Interviewer: The target is the DUF1772 domain-containing protein from Mizuhopecten yessoensis.

Its sequence is: MEKEMVGEICKVSATAFCGLFAGSALGSNYTTMPALMKIEDTSALRVGWKHHFLLGAKMMPCLALGSMLSGGVACYLDNTDAKYYWLAGAGCMAFILPYTKAVMLSDIHKLLKDDVIEERGADWVRENINTWDKRHFVRSMASTVGFGIFLYALYNRK

The starting minibinder is: LLDYLMSLSPDELEELFFEIVFELFVWLYYDDDFDFDEFLEEVWGDSPRGRRLIRRWRRRYRR

The predicted pose of the binder on its target:
Amino acid sequence: MEKEMVGEICKVSATAFCGLFAGSALGSNYTTMPALMKIEDTSALRVGWKHHFLLGAKMMPCLALGSMLSGGVACYLDNTDAKYYWLAGAGCMAFILPYTKAVMLSDIHKLLKDDVIEERGADWVRENINTWDKRHFVRSMASTVGFGIFLYALYNRK
Amino acid sequence: LLDYLMSLSPDELEELFFEIVFELFVWLYYDDDFDFDEFLEEVWGDSPRGRRLIRRWRRRYRR
Repeated sequence: MEKEMVGEICKVSATAFCGLFAGSALGSNYTTMPALMKIEDTSALRVGWKHHFLLGAKMMPCLALGSMLSGGVACYLDNTDAKYYWLAGAGCMAFILPYTKAVMLSDIHKLLKDDVIEERGADWVRENINTWDKRHFVRSMASTVGFGIFLYALYNRK
Repeated sequence: LLDYLMSLSPDELEELFFEIVFELFVWLYYDDDFDFDEFLEEVWGDSPRGRRLIRRWRRRYRR
């Protein structure tokens, strides 16, 4: 197996996984969450949000890991100055993980408890779901920036 | 390192990838004040691979 071929596959894979992540994340911000927020019953809203989150919690780490690992390999195998673009894009994707842990996790855990409305009130729950959407938008922007970097590097690759 | 990965079959690479994703998932979401066991079942429990990964994790942490 030639390392040159592996490098090219990783460049395409890093870009593809990143684009899928960014598209899915923006889809949440611009379609799924606005639709959910139209639900007036906060209990129903919270259930909808919970399942949206749980389904994404399986898929999105796969896309992020695939992109950042592929981008890392592309960087390692590239002997030109272009390797820094692969590193930068992989860094954008890698940023998402500690950001989620440091910024979002505590409130996610609170919202996942079945008695959260009784414990904290309906207004708190609705506001914190909205805050989750805004914090998720930061992840969407980070992946979009990474996607732009990967696309530039891919278009100009040799 | 890379030579080892290149020696793996597609099935072996897929299994390795999901093992890494699972460990990353645990690192990302684990919290002592949270029913993490039930959370793992809800996210990973629908597939044979996910159930296998959960059982391996339980053996490490529940002894």

Designer: All the structures and binding outcomes here are computed predictions, not measurements.

Interviewer: What would you expect from Asp3→Glu in the binder?

Designer: Expect roughly unchanged binding. Asp3, in the binder's first helix, only grazes the target's Lys3, while the longer glutamate forms a salt bridge with it. Binder Met6 also picks up target Glu2. Neither contact brings a clear benefit, so the starting design remains the incumbent, the one to beat.

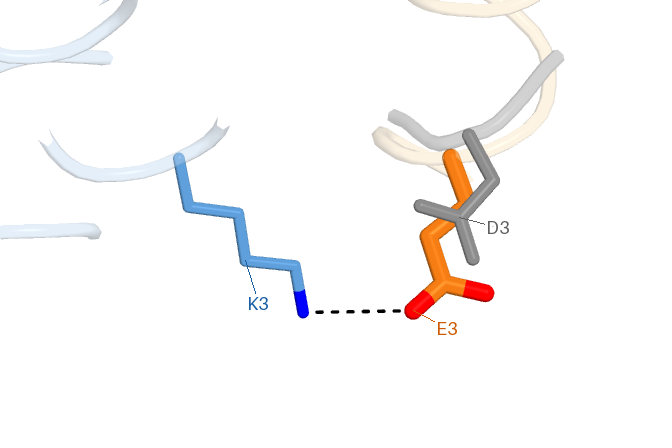
Asp3→Glu beside target Lys3, with the old side chain gray, the new one orange and the target blue. Throughout, dashed lines are the polar contacts of just the one model drawn; the discussion ignores those that don't recur across predictions.

Interviewer: Would you call a Leu2→Met variant a stronger or weaker binder?

Designer: Neither; predicted binding is comparable. In the first helix, Leu2 rests against target Leu77, whereas methionine lies against target Val73 and Tyr76. Elsewhere, binder Val43 gains target Ala57 and binder Met6 loses target Val6. It looks like an even trade, and the incumbent stays.

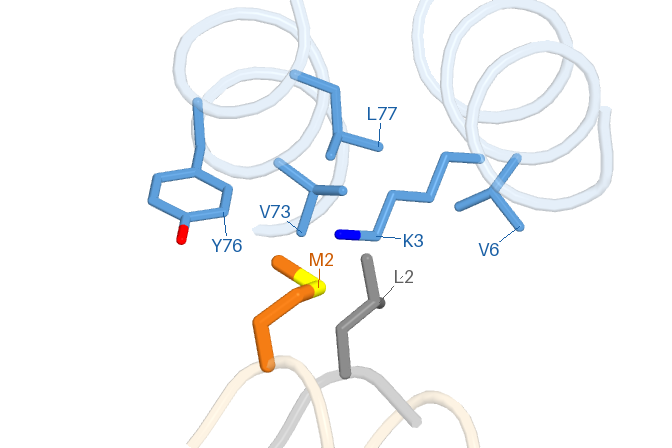
Leu2→Met with target Val73, Tyr76 and Leu77.

Interviewer: I only have budget for variants that improve binding. Does Leu28→Ile with Leu40→Ala qualify?

Designer: It qualifies; predicted binding goes up. In the second helix, isoleucine keeps leucine's contacts with target Thr100 and Lys101 and adds Leu97, so its branching may fit better. Position 40, in the third helix, has no steady target contact either way. Target Ala57 also shifts its packing from binder Phe25 to Val43. Neither substitution can be credited alone, and both enter the new incumbent.

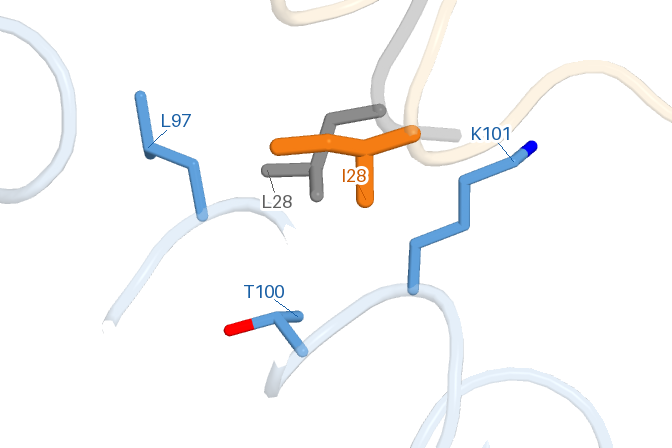
Leu28→Ile with target Leu97, Thr100 and Lys101.

Interviewer: What should I expect from Asp31→Asn?

Designer: Expect weaker binding, likely. This binder loop residue sits against target His109 in both forms, so the contacts don't explain the drop. Asparagine is similar in size but neutral, which suggests the negative charge is useful. Asp31 stays.

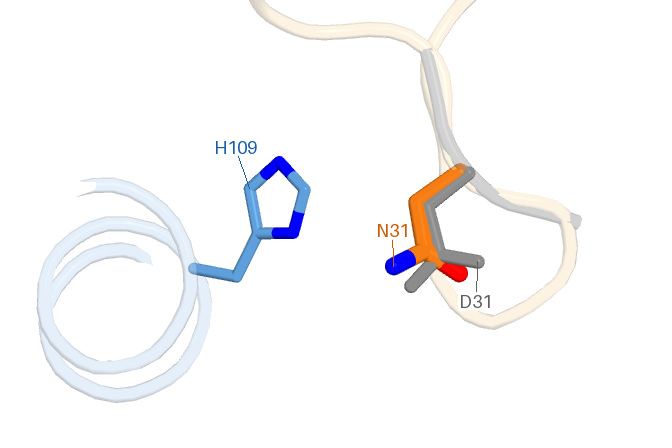
Asp31→Asn beside target His109.

Interviewer: With Phe25→Tyr and Val43→Ile together, is the binder stronger or weaker?

Designer: Much weaker, by prediction. In the second helix, Phe25 hardly reaches target Ala57, while tyrosine hydrogen-bonds to its backbone and presses against it and target Pro61. In the third helix, isoleucine keeps valine's contacts with target Ala57 and Lys58. But binder Met6 loses target Val6, binder Trp44 loses target Lys58, and binder Glu42 loses its salt bridge to target Lys50. The added bulk may unsettle the wider fit, and neither substitution is kept.

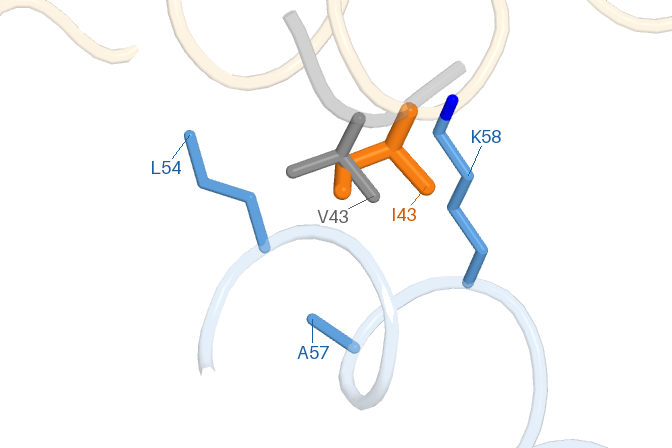
Val43→Ile with target Leu54, Ala57 and Lys58.

Interviewer: Does Phe17→Gly with Asp46→Ala earn a place in my budget?

Designer: It doesn't; predicted binding falls sharply. Phe17, in the second helix, covers target Cys62, Leu65 and Gly66, and the loop residue Asp46 forms a salt bridge with target Lys58. The variant cannot be placed reliably on the target. Losing the ring, losing the charge or loosening the helix with glycine could each contribute. The incumbent stands.

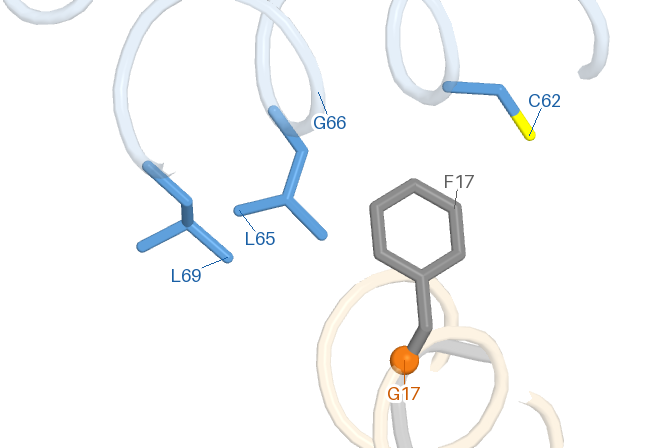
Phe17→Gly with target Cys62, Leu65, Gly66 and Leu69.

Interviewer: What would Trp44→Asp do?

Designer: Expect far weaker binding. Trp44, in the third helix, lies against target Lys58. Aspartate might seem a natural partner for lysine, yet no dependable bound arrangement emerges. Lysine also has a long hydrocarbon stem, and I infer that the ring matters for covering it or for supporting the binder's fold. Trp44 stays.

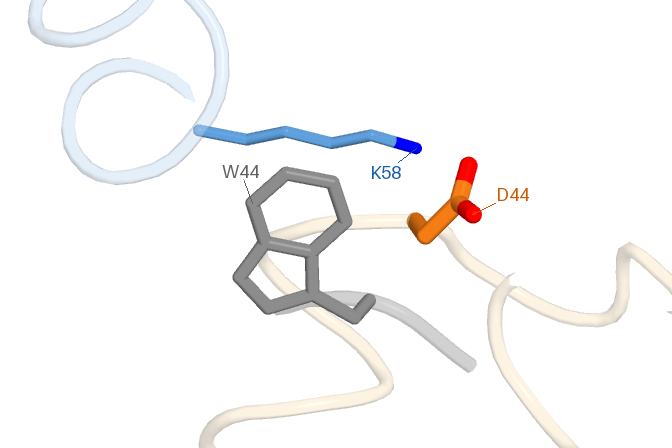
Trp44→Asp near target Lys58, with the variant laid onto the earlier design's pose.

Interviewer: Is a Trp27→Tyr variant stronger or weaker?

Designer: Weaker, in the prediction. From the second helix, Trp27 spans target Leu97, Pro98 and Lys101. Tyrosine retains the packing and backbone hydrogen bond with Lys101 but lets go of the others. Binder Ile28 also loses that lysine, although binder Tyr29 gains target Ala57. The smaller ring probably covers too little of this nonpolar patch, so tryptophan remains.

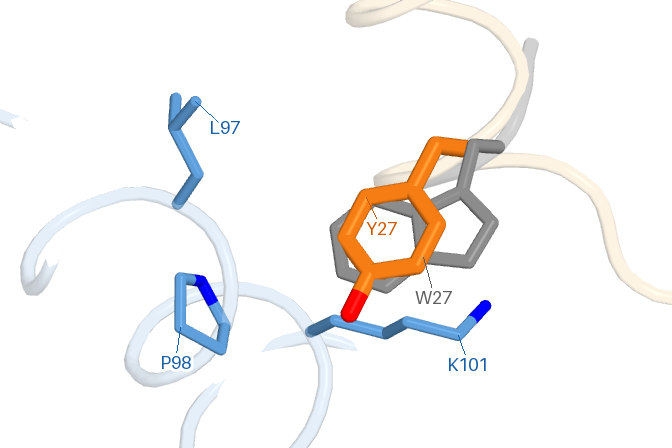
Trp27→Tyr with target Leu97, Pro98 and Lys101.

Interviewer: Does Ile20→Tyr qualify as an improvement?

Designer: It doesn't; predicted binding is flat. Ile20, in the second helix, sits against target Leu65, which tyrosine only brushes. The position seems to tolerate a looser contact, perhaps because neighboring binder residues also cover that leucine. The incumbent is unchanged.

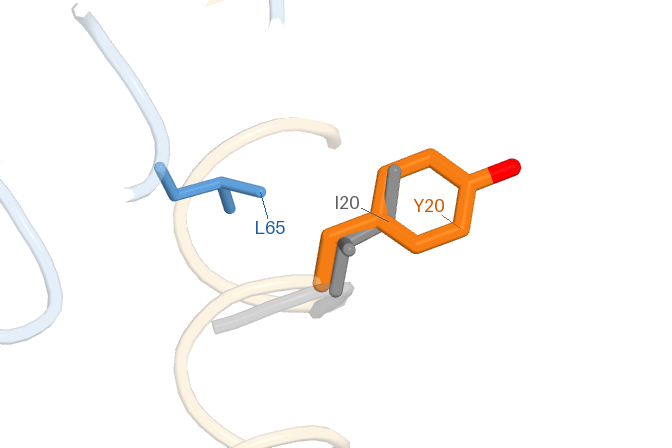
Ile20→Tyr beside target Leu65.

Interviewer: What do you expect from Phe17→Leu with Phe34→His?

Designer: Expect much weaker binding. The incumbent sets Phe17 against target Cys62, Leu65 and Gly66, and its loop residue Phe34 against target His109 and Leu112. The variant's placement is too uncertain to describe new contacts. Leucine lacks the flat ring and histidine is more polar, so either could erode hydrophobic packing. Both are dropped.

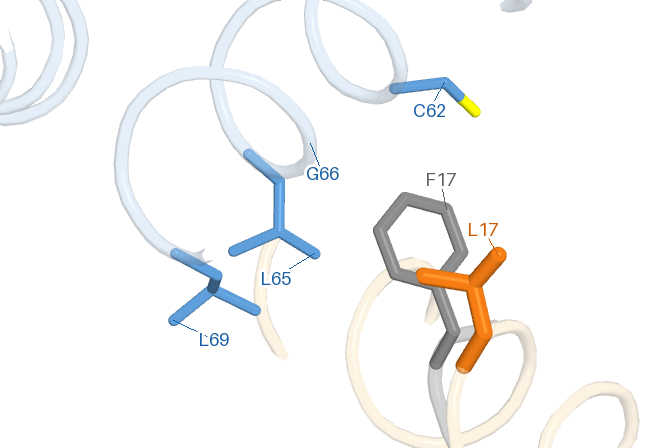
Phe17→Leu with target Cys62, Leu65, Gly66 and Leu69.

Interviewer: Would Phe39→Tyr plus Glu42→Asp make a stronger or weaker binder?

Designer: Far weaker, as modeled. In the third helix, Phe39 contacts target Phe53, Leu54 and Leu112, while Glu42 touches target Leu54 and pairs with Lys50. The variant yields no trustworthy complex. A hydroxyl may be unwelcome in that oily patch, or the shorter acid may fit poorly, but these effects aren't separated. The incumbent holds.

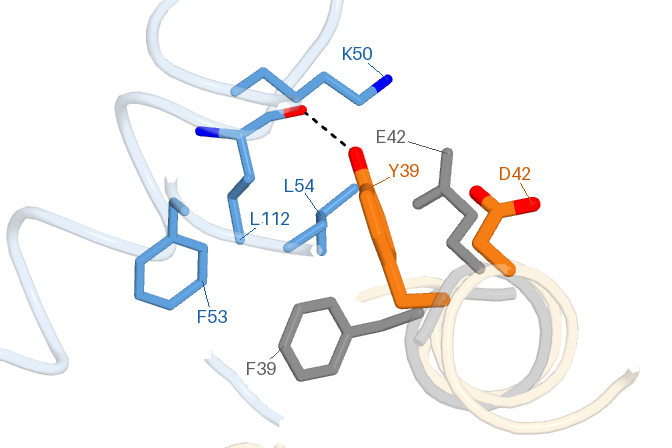
Phe39→Tyr and Glu42→Asp with target Lys50, Phe53, Leu54 and Leu112.

Interviewer: Is Met6→Leu with Phe34→Leu worth my budget?

Designer: It isn't; predicted binding goes down. In the first helix, Met6 reaches target Met1, Lys3 and Val6, whereas leucine merely skims Val6. At binder position 34, leucine keeps target His109 but loses Leu112. Binder Leu2 also loses target Tyr76. Binder Tyr29 gains target Ala57, and binder Asp31 hydrogen-bonds to target His109, but these apparently don't repay the lost packing. Neither substitution carries forward.

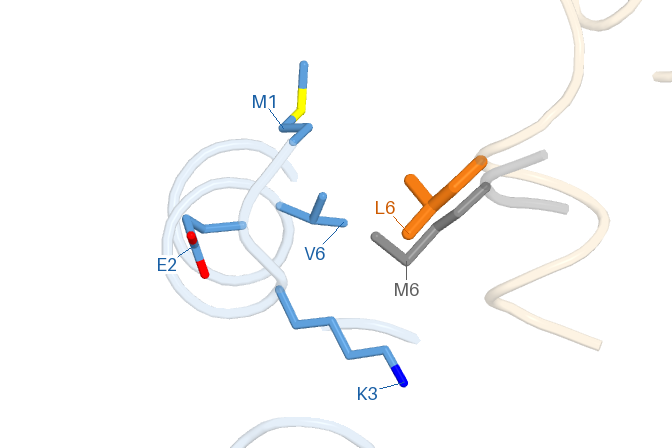
Met6→Leu with target Met1, Glu2, Lys3 and Val6.

Interviewer: What would you expect from Leu1→Met with Phe39→Leu?

Designer: Expect stronger binding, probably. The binder's first residue makes no lasting target contact in either form. Leu39 only grazes target Phe53, Leu54 and Leu112, where phenylalanine makes fuller contact, while binder Val43 gains target Leu54. A smaller side chain might let the third helix settle better, though the contacts don't clearly explain the gain or say which substitution supplies it. This variant becomes the incumbent.

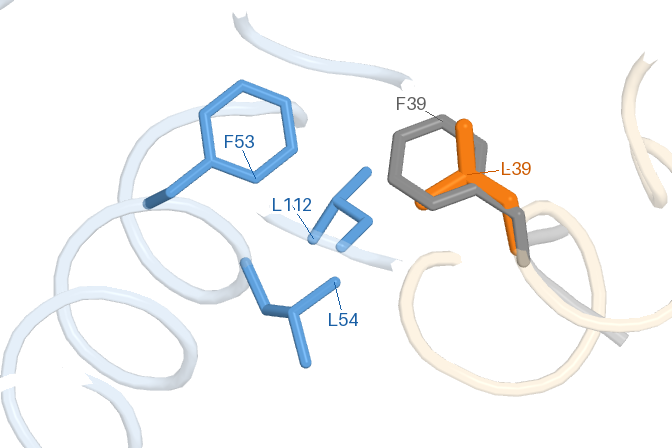
Phe39→Leu with target Phe53, Leu54 and Leu112.

Interviewer: And Phe34→Trp: stronger or weaker?

Designer: Predicted to be weaker. Tryptophan preserves the loop's packing against target His109 and Leu112 and even adds a hydrogen bond to His109, so the contacts don't account for the result. The larger ring may be awkward to accommodate. Phe34 stays.

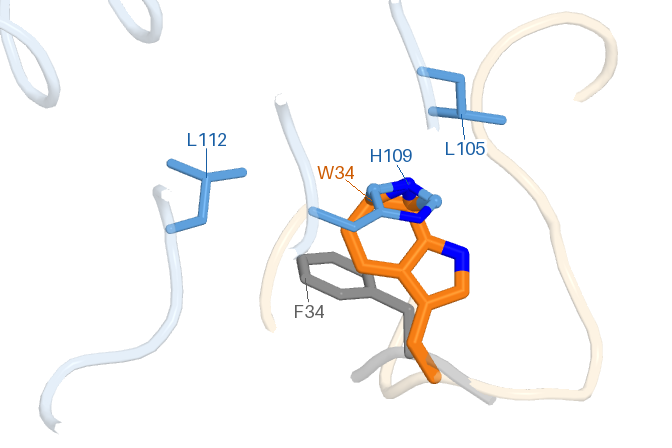
Phe34→Trp with target Leu105, His109 and Leu112.

Interviewer: Does Leu24→Ala qualify for the budget?

Designer: It qualifies; computed binding improves. In the second helix, Leu24 contacts target Leu65 and Leu97, while alanine scarcely reaches Leu65. However, binder Phe17 and Ile20 now meet target Leu69, and binder Val21 meets target Pro61. Removing bulk plausibly lets the helix seat more closely. Ala24 joins the incumbent.

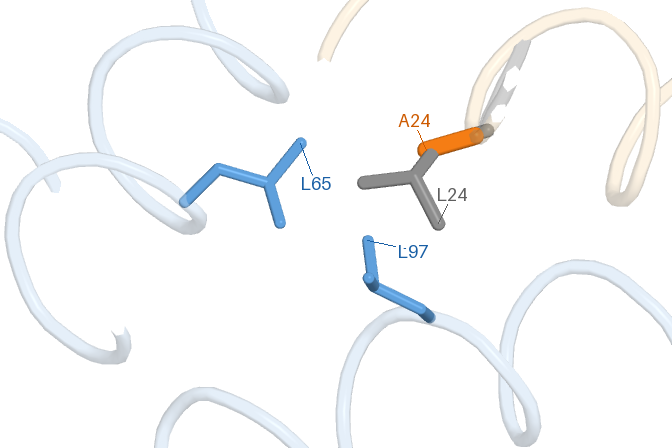
Leu24→Ala with target Leu65 and Leu97.

Interviewer: What should Leu2→Ile with Leu39→Met do?

Designer: Expect about the same binding. Leu2 contacts target Lys3, Tyr76 and Leu77, while isoleucine contacts target Val73 and Tyr76. Met39 packs against target Phe53 and Leu54, which leucine only brushes, but binder Glu42 loses its salt bridge to target Lys50. Gains and losses may cancel, and the incumbent stays.

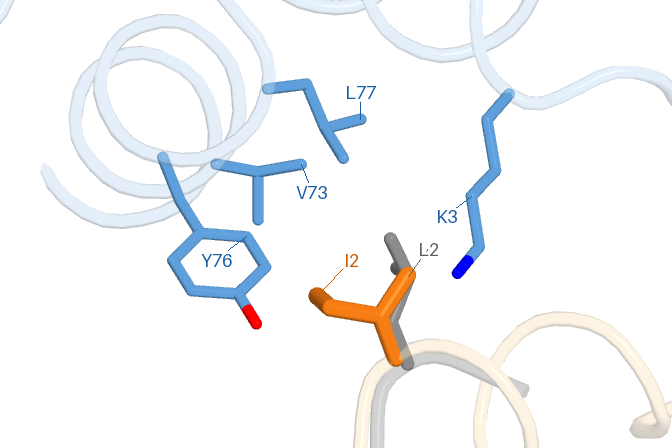
Leu2→Ile with target Lys3, Val73, Tyr76 and Leu77.

Interviewer: If Tyr30→Ala accompanies Leu39→Met, is the result stronger or weaker?

Designer: Neither; the prediction is comparable to the incumbent's. The binder's loop residue Tyr30 has only a glancing contact with target Lys101, and alanine has no steady one, so probably little is lost. Met39 again meets target Phe53 and Leu54, and the salt bridge to target Lys50 again disappears. Neither substitution is adopted.

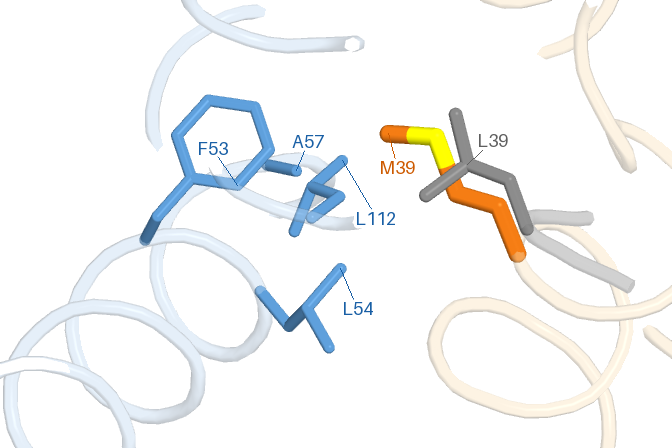
Leu39→Met with target Phe53, Leu54, Ala57 and Leu112.

Interviewer: Would Val43→Glu qualify as an improvement?

Designer: It wouldn't; predicted binding drops. Val43 rests on target Ala57 and Lys58. Glutamate lies against target Leu54 and Lys58 and hydrogen-bonds to the lysine's backbone, while binder Asp46 gains a salt bridge to that lysine. In exchange, binder Val21, Glu42 and Trp44 lose their respective links to target Pro61, Lys50 and Lys58. A compact nonpolar residue seems to suit the surrounding fit better, so valine stays.

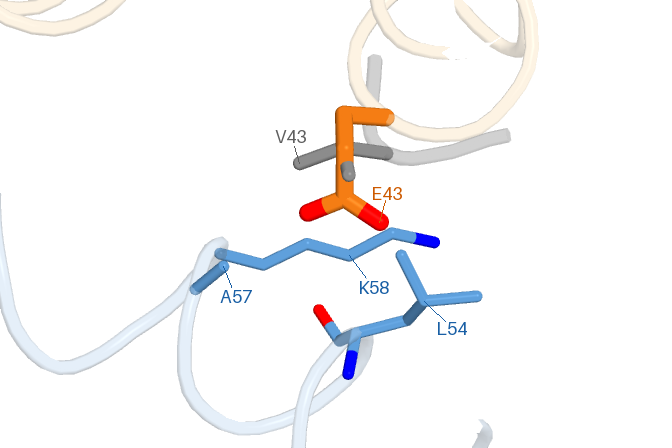
Val43→Glu with target Leu54, Ala57 and Lys58.

Interviewer: Which design comes out best overall?

Designer: The one carrying Leu1→Met, Leu24→Ala, Leu28→Ile, Phe39→Leu and Leu40→Ala. It is predicted to bind far better than the starting design, with a confidently modeled interface.

Its sequence is: MLDYLMSLSPDELEELFFEIVFEAFVWIYYDDDFDFDELAEEVWGDSPRGRRLIRRWRRRYRR

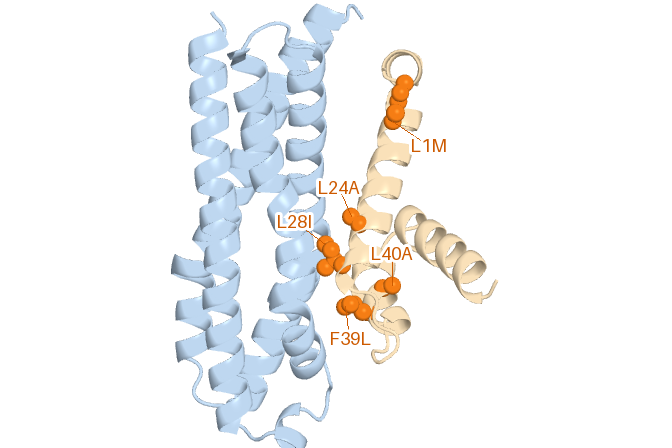
The final complex, with the target pale blue, the binder pale orange and side chains that differ from the start as orange spheres.

Interviewer: So what does this target want from a binder?

Designer: The predictions favor a largely hydrophobic face built around the second helix. Binder Phe17, Phe18, Ile20 and Val21 cover the target surface from Pro61 to Leu69. The binder's broad Trp27 ring and branched Ile28 meet the patch around target Leu97 and Lys101, and binder Tyr29 contacts target Phe53, Leu105 and His109. Between these groups, binder position 24 does better with alanine than leucine.

Beside target His109, the favored binder loop has an acidic Asp31 and a phenylalanine at 34. In the third helix, the predictions favor compact Val43 and aromatic Trp44 against target Lys58. The best design also has leucine at 39, Glu42 paired with target Lys50, and Met6 against target Lys3 and Val6, though no variant isolates those choices. Binder positions 2, 3, 20 and 30 appear more forgiving.

The predictions argue against shrinking the binder's Trp27, enlarging Phe34, neutralizing Asp31 or putting acids at 43 or 44. Paired substitutions that remove the Phe17 ring or put tyrosine at 25 or 39 fare especially badly. An added hydrogen bond or salt bridge is no guarantee of better predicted binding; how well the whole face fits seems to matter more.